A lysine on one strand of the target, a DUF2653 family protein from the Bacillus subtilis group, sits amid a cluster of light-chain residues from an antibody Fv. Nearby, the heavy chain meets a hydrophobic loop and a pair of glutamates.

Target: MRLLLNEQEVINGICVGTAKRYIEEPENVDVDSVTYSRSEGFTAKASCNGTFGLMELVTQREIEEGIKQFLHDYHCFRPDLIELELKFHKKDGVFAEVSVNE

Starting Fv: VH: EVQLLESGGGLVQPGGSLRLSCAASGFTLSILSMNWVRQAPGKGLEWVSSISSEDGSTYYADSVKGRFTISRDNSKNTLYLQMNSLRAEDTAVYYCAGGLRHHALDVWGQGTTVTVSS VL: DIQMTQSPSSLSASVGDRVTITCRSSQRINIRLNWYQQKPGKAPKLLIFVADSLASGVPSRFRGSGSETDFTLTISGLQPEDSATYYCQQFYDSLWTFGGGTKVEIK

Folding the sequences together gives this model.
């Protein structure tokens, strides 16, 4: 099965990952930015009450883990069956192509 | 309200010892990687030491390694810097500062002054 | 360790000017660089997080940019309260280093 996640759904994954790390609710996570660089890949900057409003740097691996957790929690996918690829399009922003291997 | 307050600075002779304390209030100290940063009179910032929030690993600048020891007591929400074998070049304002996952210094104290002089 | 070279060491500019401060590292540090602002007699404060993100409460006239070895801090429309010393700091290595600082004065 294949899914396409838009920028907001990628952000939702980041929120889930950060919330889990800091014992927080995903709706209380603020994602300041998602950026790409050749040396770091995709990264994000996020904060929440569990970080006392301080920002953390979220790595590409952590973004991907957060997306898998989001798909598990909200759509009942098994994380170990998910393959994903983060991409950027000038018009659409960041997005994820997701393959679920059953 | 998130605060850091340093104490324990003062005048000490070369070769002497001093222990700095940094009390945290308004947050749990253990969530941050904690650091000491110093600034000699009229000079720039110099990172001195860190203790990791994740695993308690400690790191030291070469200029202080073997003489200074960073530690924390989470039950007292307090960071410490034990300074031994003090030298004139250790004279500075010492700041306690911290941030998430050893990435930045988001929270700073107001500093405590250490003067090493005969 | 990783050396951080700031330039200029000092500058004097007028209110409304555009000011650019550079920081160069002795090796590639990806995007892992922060900027701090320190006013006389005060503790430093975080200004820019990870190359280009403004810290909480920092005015939009401040901008960070760069990657790898060359980083810049730009102040567009300099204000009197921006008179301060600015420091870059790498966190690529566990052994952190600061740049030497750039003192910005208002004419």
């Amino acid at each position: 099965m294949r899914l396409l996640l838009n920028e907001q759904e990628v952000i939702n994954g980041i929120c889930v990952g950060t919330a889990k790390r800091y014992i927080e609710e995903p709706e209380n996570v603020d994602v300041d930015s998602v950026t790409y660089s050749r040396s770091e890949g995709f990264t994000a900057k996020a904060s929440c009450n569990g970080t006392f409003g301080l920002m953390e740097l979220v790595t590409q691996r952590e973004i991907e883990e957060g997306i898998k957790q989001f798909l598990h929690d909200y759509h009942c996918f098994r994380p170990d069956l998910i393959e994903l690829e983060l991409k950027f399009h000038k018009k659409d922003g960041v997005f994820a192509e997701v393959s679920v291997n059953e | 309200e998130v605060q850091l307050l340093e104490s324990g600075g003062g005048l000490v002779q070369p070769g002497g010892s001093l222990r700095l304390s940094c009390a945290a209030s308004g947050f749990t100290l253990s969530i941050l990687s904690m650091n000491w940063v110093r600034q000699a009179p009229g000079k720039g910032l110099e990172w001195v030491s860190s203790i990791s929030s994740e695993d308690g690993s400690t790191y030291y600048a070469d200029s202080v390694k073997g003489r200074f020891t960073i530690s924390r007591d989470n039950s007292k929400n307090t960071l410490y810097l034990q300074m031994n074998s003090l030298r004139a070049e250790d004279t500075a304002v010492y700041y306690c500062a911290g941030g998430l996952r050893h990435h930045a210094l988001d929270v700073w104290g107001q500093g405590t002054t250490v003067t090493v002089s005969s | 360790d990783i050396q951080m070279t700031q330039s200029p060491s000092s500058l004097s500019a007028s209110v409304g000017d555009r000011v650019t401060i550079t920081c160069r590292s002795s090796q590639r540090i990806n995007i892992r660089l922060n900027w701090y602002q320190q006013k006389p007699g005060k503790a430093p404060k975080l200004l820019i997080f990870v190359a280009d993100s403004l810290a909480s409460g920092v005015p939009s006239r401040f901008r960070g940019s760069g990657s790898e070895t060359d980083f810049t801090l730009t102040i567009s429309g300099l204000q009197p309260e921006d008179s301060a010393t600015y420091y870059c700091q790498q966190f690529y290595d566990s052994l952190w280093t600061f740049g030497g600082g750039t003192k910005v004065e208002i004419k």

All structures and effects on binding here are computed, not measured. Numbering runs sequentially along each chain. Binder residues carry a heavy-chain or light-chain label; unlabelled residues are the target's. Each mutant is built on the baseline, the best design so far, and its mutations are kept only if it does better.

The first mutant combines heavy-chain Gly26Met and Leu32Met, where the glycine grazes Phe52 and the leucine rests on Leu54. Predicted affinity stays about the same, so neither is kept. The methionines make much the same contacts, suggesting that Leu54 accepts another flexible hydrophobic partner.

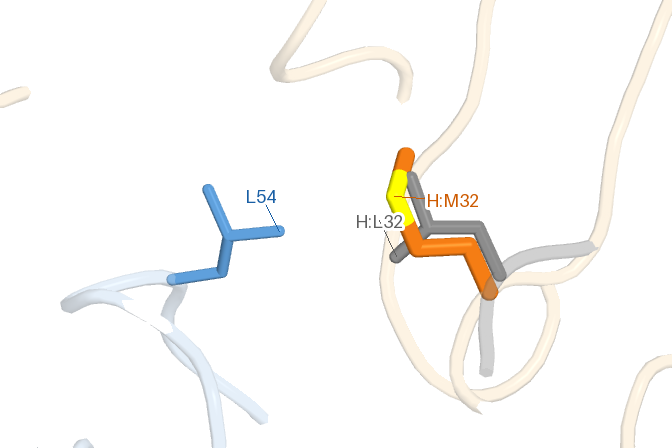
Heavy-chain Leu32Met beside Leu54, with the old side chain gray, the new one orange and the target blue. Here and below, any dashes link polar atoms that lie close in one sampled model; the text counts only contacts that most of the models share.

Heavy-chain Ile31Gln changes a partner of Phe52, while light-chain Phe49Ser removes a framework ring lying across Lys45, Met55, Glu56 and Leu57. The modelled hold loosens. Glutamine only brushes Phe52 and serine only Met55, so lost hydrophobic packing is the likely cause.

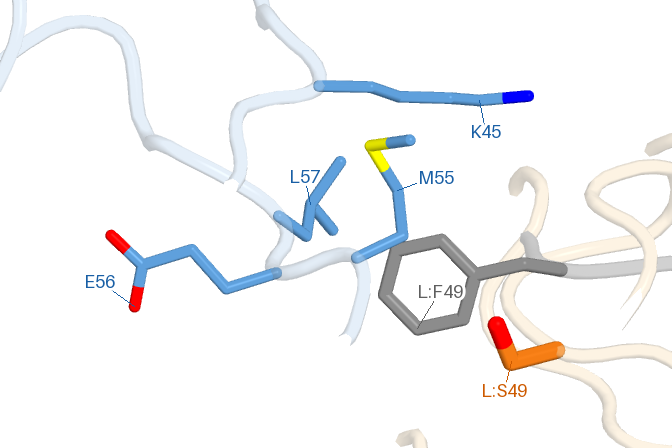
Light-chain Phe49Ser with Lys45, Met55, Glu56 and Leu57.

Light-chain Ser53Asp and Phe91Ile alter a hydrogen-bond partner of Lys45 and a ring touching Leu57. This mutant is predicted to associate less readily. Aspartate forms a salt bridge to Lys45 but sits near Asp32, and isoleucine loses Leu57. Repulsion and lost packing may outweigh the new bridge.

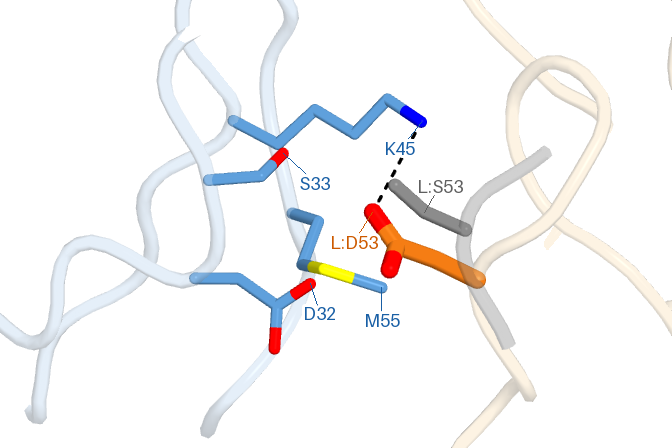
Light-chain Ser53Asp near Asp32 and Lys45.

Heavy-chain Leu100Met and Asp106Leu change two CDR-H3 residues that touch Leu54, the original leucine also meeting Thr51 and Glu56. Binding is expected to be far poorer. No reliable bound structure emerges, so contacts cannot explain why.

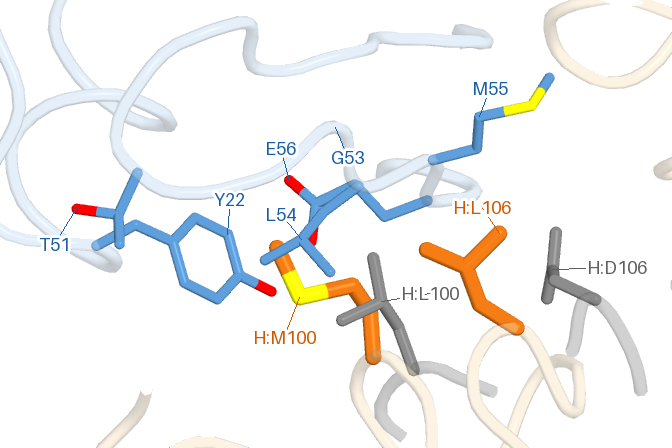
Heavy-chain Leu100Met and Asp106Leu with Thr51, Leu54 and Glu56.

Heavy-chain Leu100Phe puts a ring in place of that leucine, and light-chain Arg32Tyr replaces the salt-bridge partner of Glu40. Predicted affinity falls sharply. The complex is uncertain, though extra bulk and lost charge are both plausible causes.

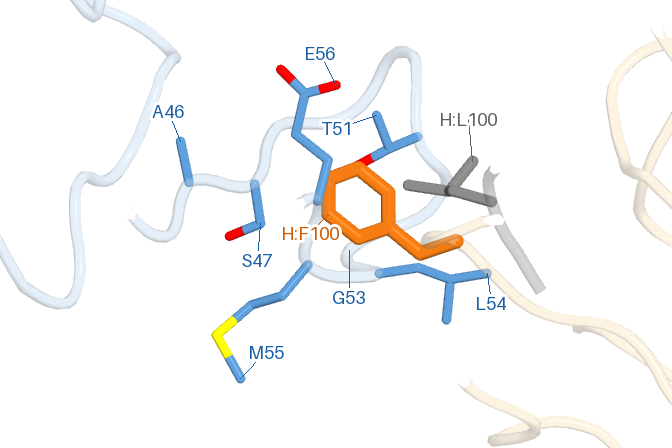
Heavy-chain Leu100Phe, overlaid on the baseline pose, near Thr51, Leu54 and Glu56.

Light-chain Asp52Ser and Ser53Asp swap the residues that give Lys45 a salt bridge and a hydrogen bond. The computed grip weakens greatly. The relocated aspartate still pairs with Lys45 but lies near Asp32, the serine makes no lasting contact, and light-chain Phe91 leaves Leu57. Exactly where the charge sits appears to matter.

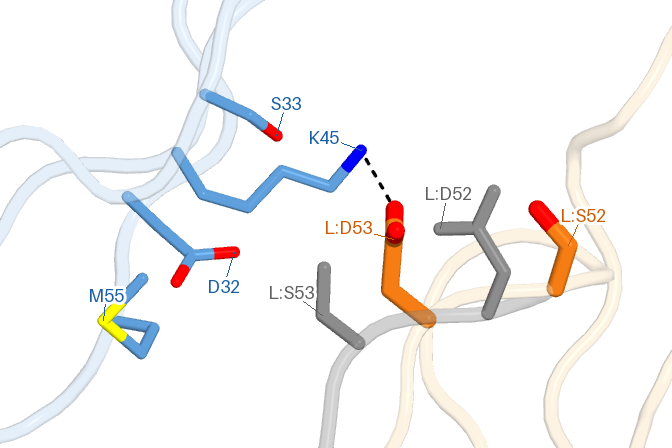
Light-chain Asp52Ser and Ser53Asp around Asp32 and Lys45.

Heavy-chain His103Phe alters a neighbour of Leu57, and light-chain Ser53Glu replaces the serine bonded to Lys45. The mutant is expected to associate far less readily. With no dependable pose, repulsion between the glutamate and Asp32 is only a guess.

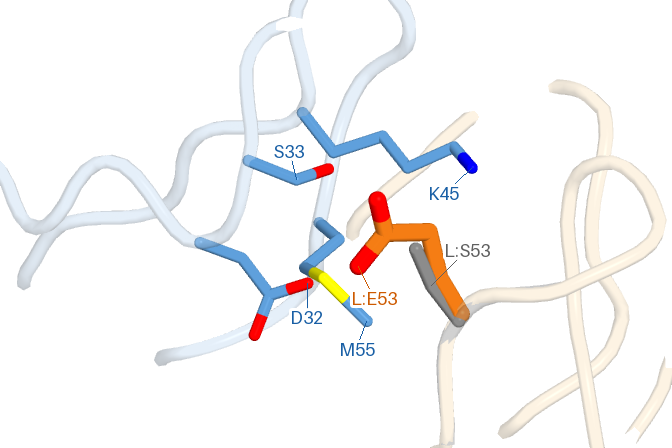
Light-chain Ser53Glu, overlaid on the baseline pose, near Asp32 and Lys45.

Light-chain Val50Ile and Phe91Gln change two partners of Leu57; the valine also touches Lys45 and makes a backbone hydrogen bond to it. Predicted binding is poorer. Isoleucine keeps only Leu57 and glutamine has no stable partner. New contacts from heavy-chain His102 to Thr59 and Glu62 apparently fail to compensate.

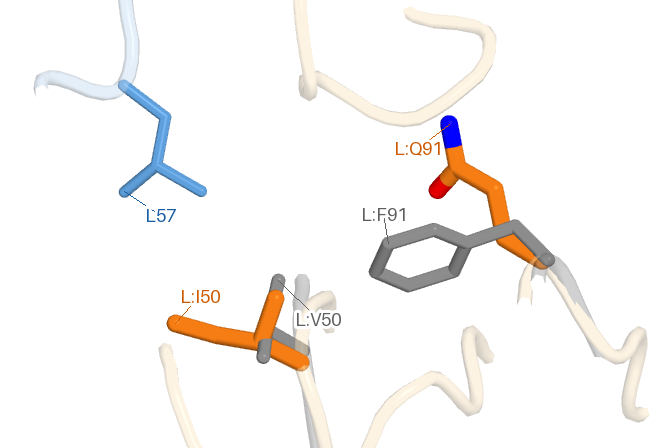
Light-chain Val50Ile and Phe91Gln beside Leu57, with the baseline overlaid on the new pose.

Heavy-chain Leu100Arg brings charge to the position against Thr51, Leu54 and Glu56, while light-chain Phe49Tyr adds a hydroxyl to the ring beside Lys45 and Met55. Computed affinity drops steeply. The binder cannot be placed with confidence; these packed positions may tolerate added size or polarity poorly.

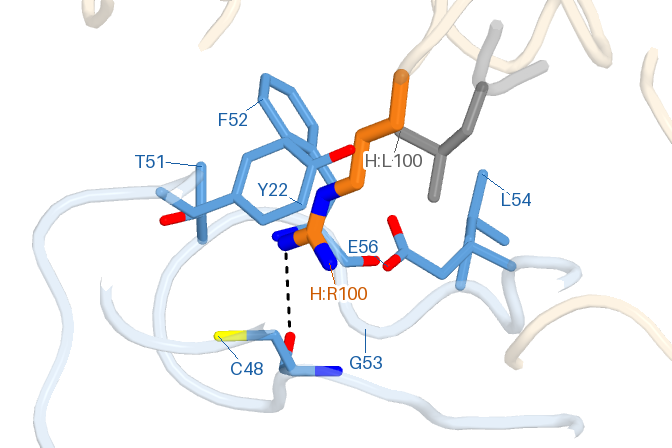
Heavy-chain Leu100Arg among Tyr22, Thr51, Leu54 and Glu56.

Light-chain Arg32Thr and Val50Gln replace the arginine paired with Glu40 and the valine against Lys45 and Leu57. The modelled hold becomes much looser. Threonine finds no steady partner, glutamine retains only Leu57, and light-chain Asn30 lets go of Ser39 and Glu40. Weaker anchoring at both Glu40 and Lys45 could account for this.

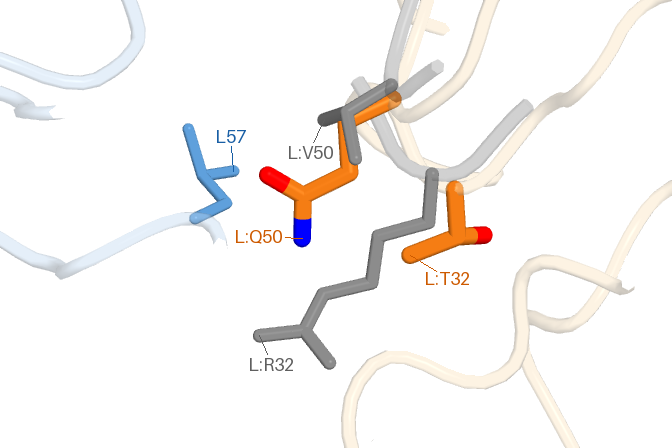
Light-chain Arg32Thr and Val50Gln with Leu57, the baseline overlaid on the new pose.

Heavy-chain Phe27Tyr and Ile31Ser make both packing partners of Phe52 more polar. Association is predicted to be far weaker. No trustworthy structure results, but a small serine would plausibly cover that ring less well than isoleucine.

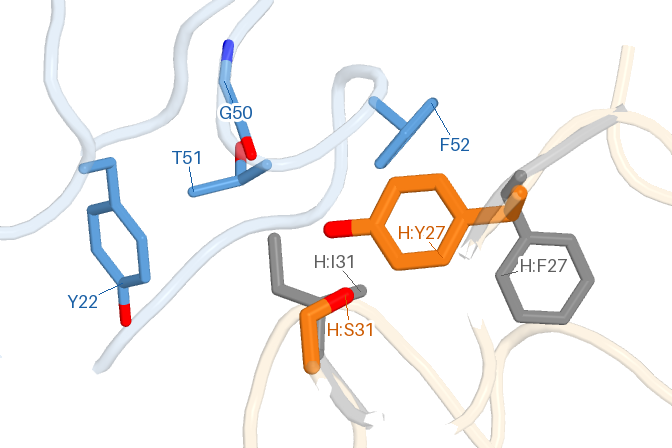
Heavy-chain Phe27Tyr and Ile31Ser, overlaid on the baseline pose, near Phe52.

Heavy-chain Leu100Tyr and light-chain Ser53Tyr place large rings where leucine meets Thr51, Leu54 and Glu56 and serine meets Lys45. Binding is expected to be much worse. Crowding is possible, though the model is too uncertain to show it.

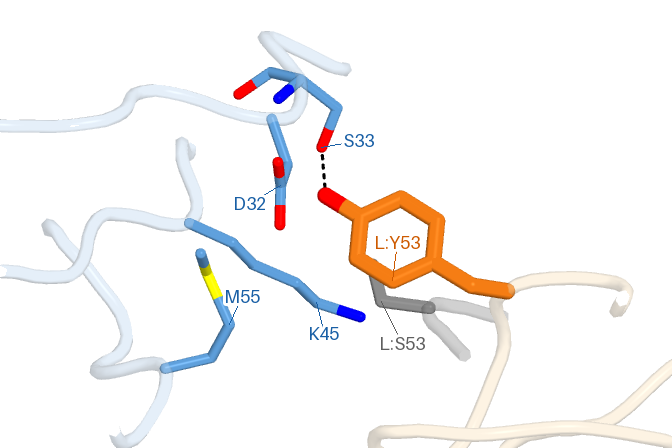
Light-chain Ser53Tyr with Asp32, Lys45 and Met55.

Heavy-chain Arg101Asn removes an arginine that, despite nearby Arg21, forms salt bridges to Glu56 and Glu62 and hydrogen-bonds to the Leu57 backbone. Light-chain Ser53Thr accompanies it beside Lys45. Predicted affinity declines sharply, and no pose is convincing. A short, neutral asparagine cannot form those bridges, although the threonine may also contribute.

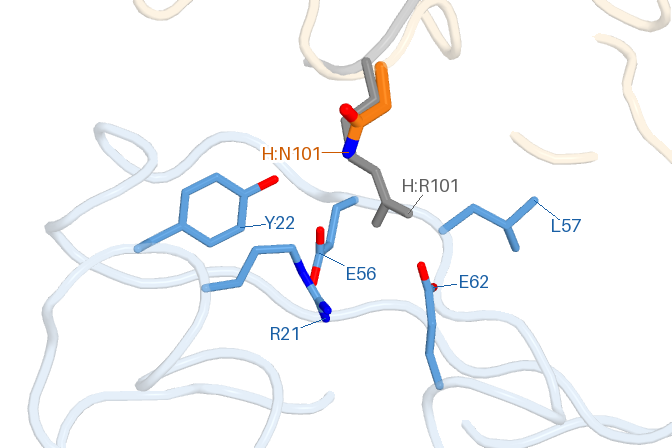
Heavy-chain Arg101Asn, overlaid on the baseline pose, near Arg21, Glu56 and Glu62.

Light-chain Phe49Leu and Val50Trp shrink one residue and enlarge the next, both touching Lys45 and Leu57. The computed hold slackens. Leucine loses steady contact, tryptophan meets only Leu57, and the bridge from light-chain Asp52 to Lys45 disappears. Shape seems to count here as well as hydrophobicity.

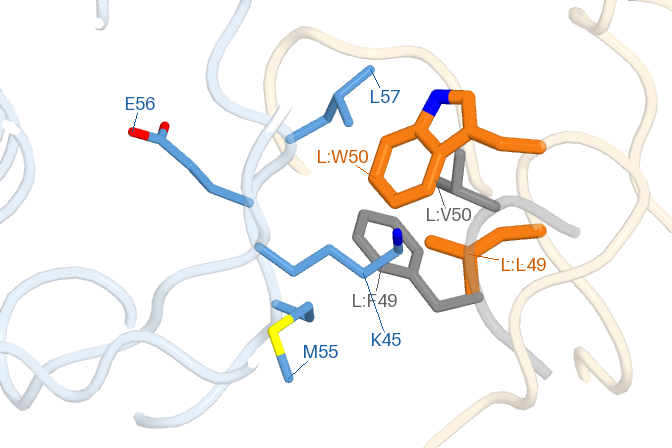
Light-chain Phe49Leu and Val50Trp with Lys45, Met55, Glu56 and Leu57.

Light-chain Arg32Ile and Val50Leu remove the charge facing Glu40 and lengthen the side chain against Lys45 and Leu57. This mutant is predicted to associate far less readily. Its geometry is unresolved, but a missing salt bridge would fit the other replacements of this arginine.

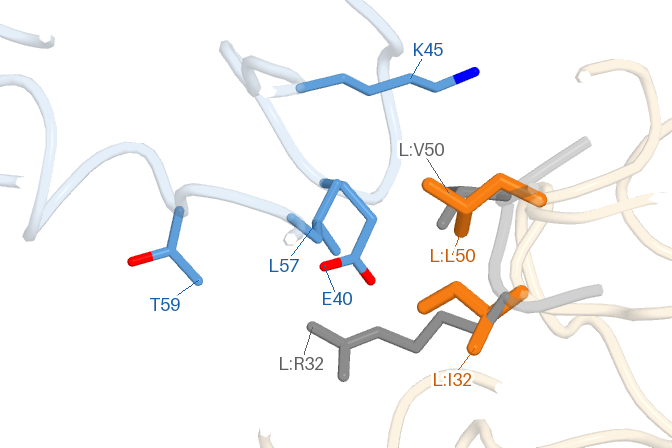
Light-chain Arg32Ile and Val50Leu with Glu40, Lys45 and Leu57.

Heavy-chain Arg101Lys and Asp106Gly exchange the cation facing Glu56 and Glu62 and delete a side chain resting on Leu54. Predicted binding is better, and both mutations enter the baseline. Lysine preserves the salt bridges and the bond to the Leu57 backbone, while glycine only grazes Leu54. Heavy-chain Val2 now reaches Phe52, and heavy-chain Leu100 reaches Tyr22. Removing an acid from a hydrophobic surface may help the loop settle, but neither mutation is tested alone.

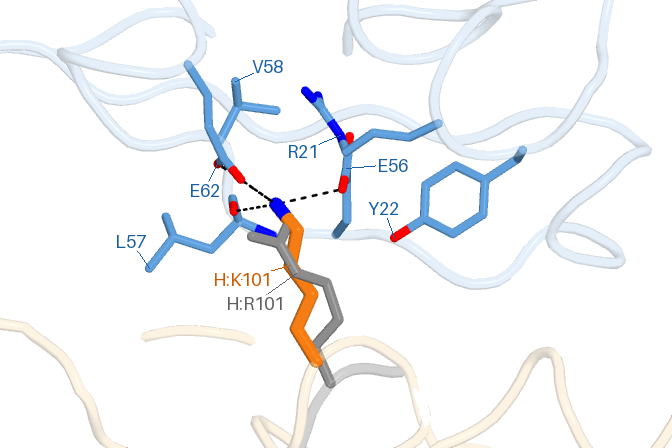
Heavy-chain Arg101Lys with Arg21, Glu56, Leu57 and Glu62.

Heavy-chain Lys101Arg returns arginine to those glutamates, and light-chain Ala51Arg replaces an alanine with no stable target contact. The modelled hold tightens, and both are kept. The restored arginine maintains the bridges and packs against Arg21 despite their like charges; the light-chain arginine merely brushes Thr35. Heavy-chain His103 gains contact with Glu56 and a bond to the Leu57 backbone, and light-chain Arg32 meets Leu57, though light-chain Asn30 loses a bond to Ser39. The benefit may come from small, distributed adjustments that cannot be assigned to either mutation.

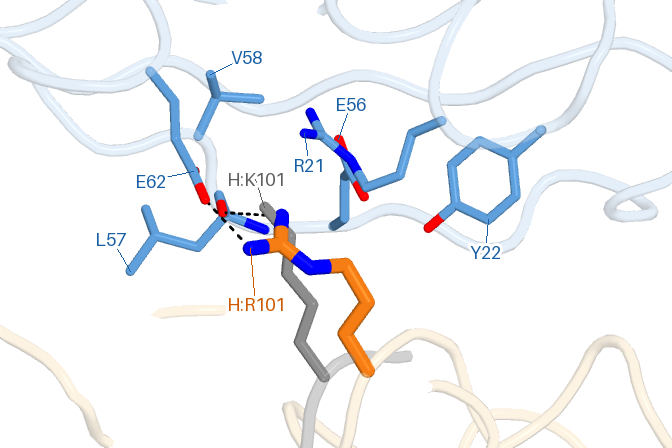
Heavy-chain Lys101Arg with Arg21, Glu56, Leu57 and Glu62.

This last mutant is the best design, predicted to bind far better than the start while differing only by heavy-chain Asp106Gly and light-chain Ala51Arg.

Final Fv: VH: EVQLLESGGGLVQPGGSLRLSCAASGFTLSILSMNWVRQAPGKGLEWVSSISSEDGSTYYADSVKGRFTISRDNSKNTLYLQMNSLRAEDTAVYYCAGGLRHHALGVWGQGTTVTVSS VL: DIQMTQSPSSLSASVGDRVTITCRSSQRINIRLNWYQQKPGKAPKLLIFVRDSLASGVPSRFRGSGSETDFTLTISGLQPEDSATYYCQQFYDSLWTFGGGTKVEIK

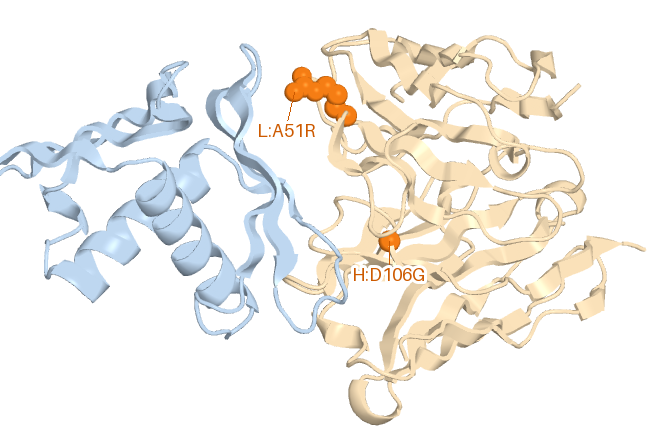
The final complex, with the target pale blue, the binder pale orange and the side chains changed from the start as orange spheres.

The predictions favor hydrophobic cover for Phe52 and Leu54, supplied by heavy-chain Val2, Phe27, Ile31, Leu32, Leu100 and Val107. They favor matched charges too: a long cation at heavy-chain position 101 for Glu56 and Glu62, light-chain Arg32 for Glu40, and light-chain Asp52 for Lys45. Around Lys45 and Leu57, they prefer aromatic light-chain Phe49 and Phe91, compact light-chain Val50 and small, neutral light-chain Ser53. Heavy-chain Gly106 and light-chain Arg51 are favored together despite making little direct contact.

They argue against placing an acid beside Asp32, replacing heavy-chain Leu100, breaking the salt bridges or trading packed hydrophobic residues for polar ones. Because every mutant carries paired mutations, each single-position preference remains an inference.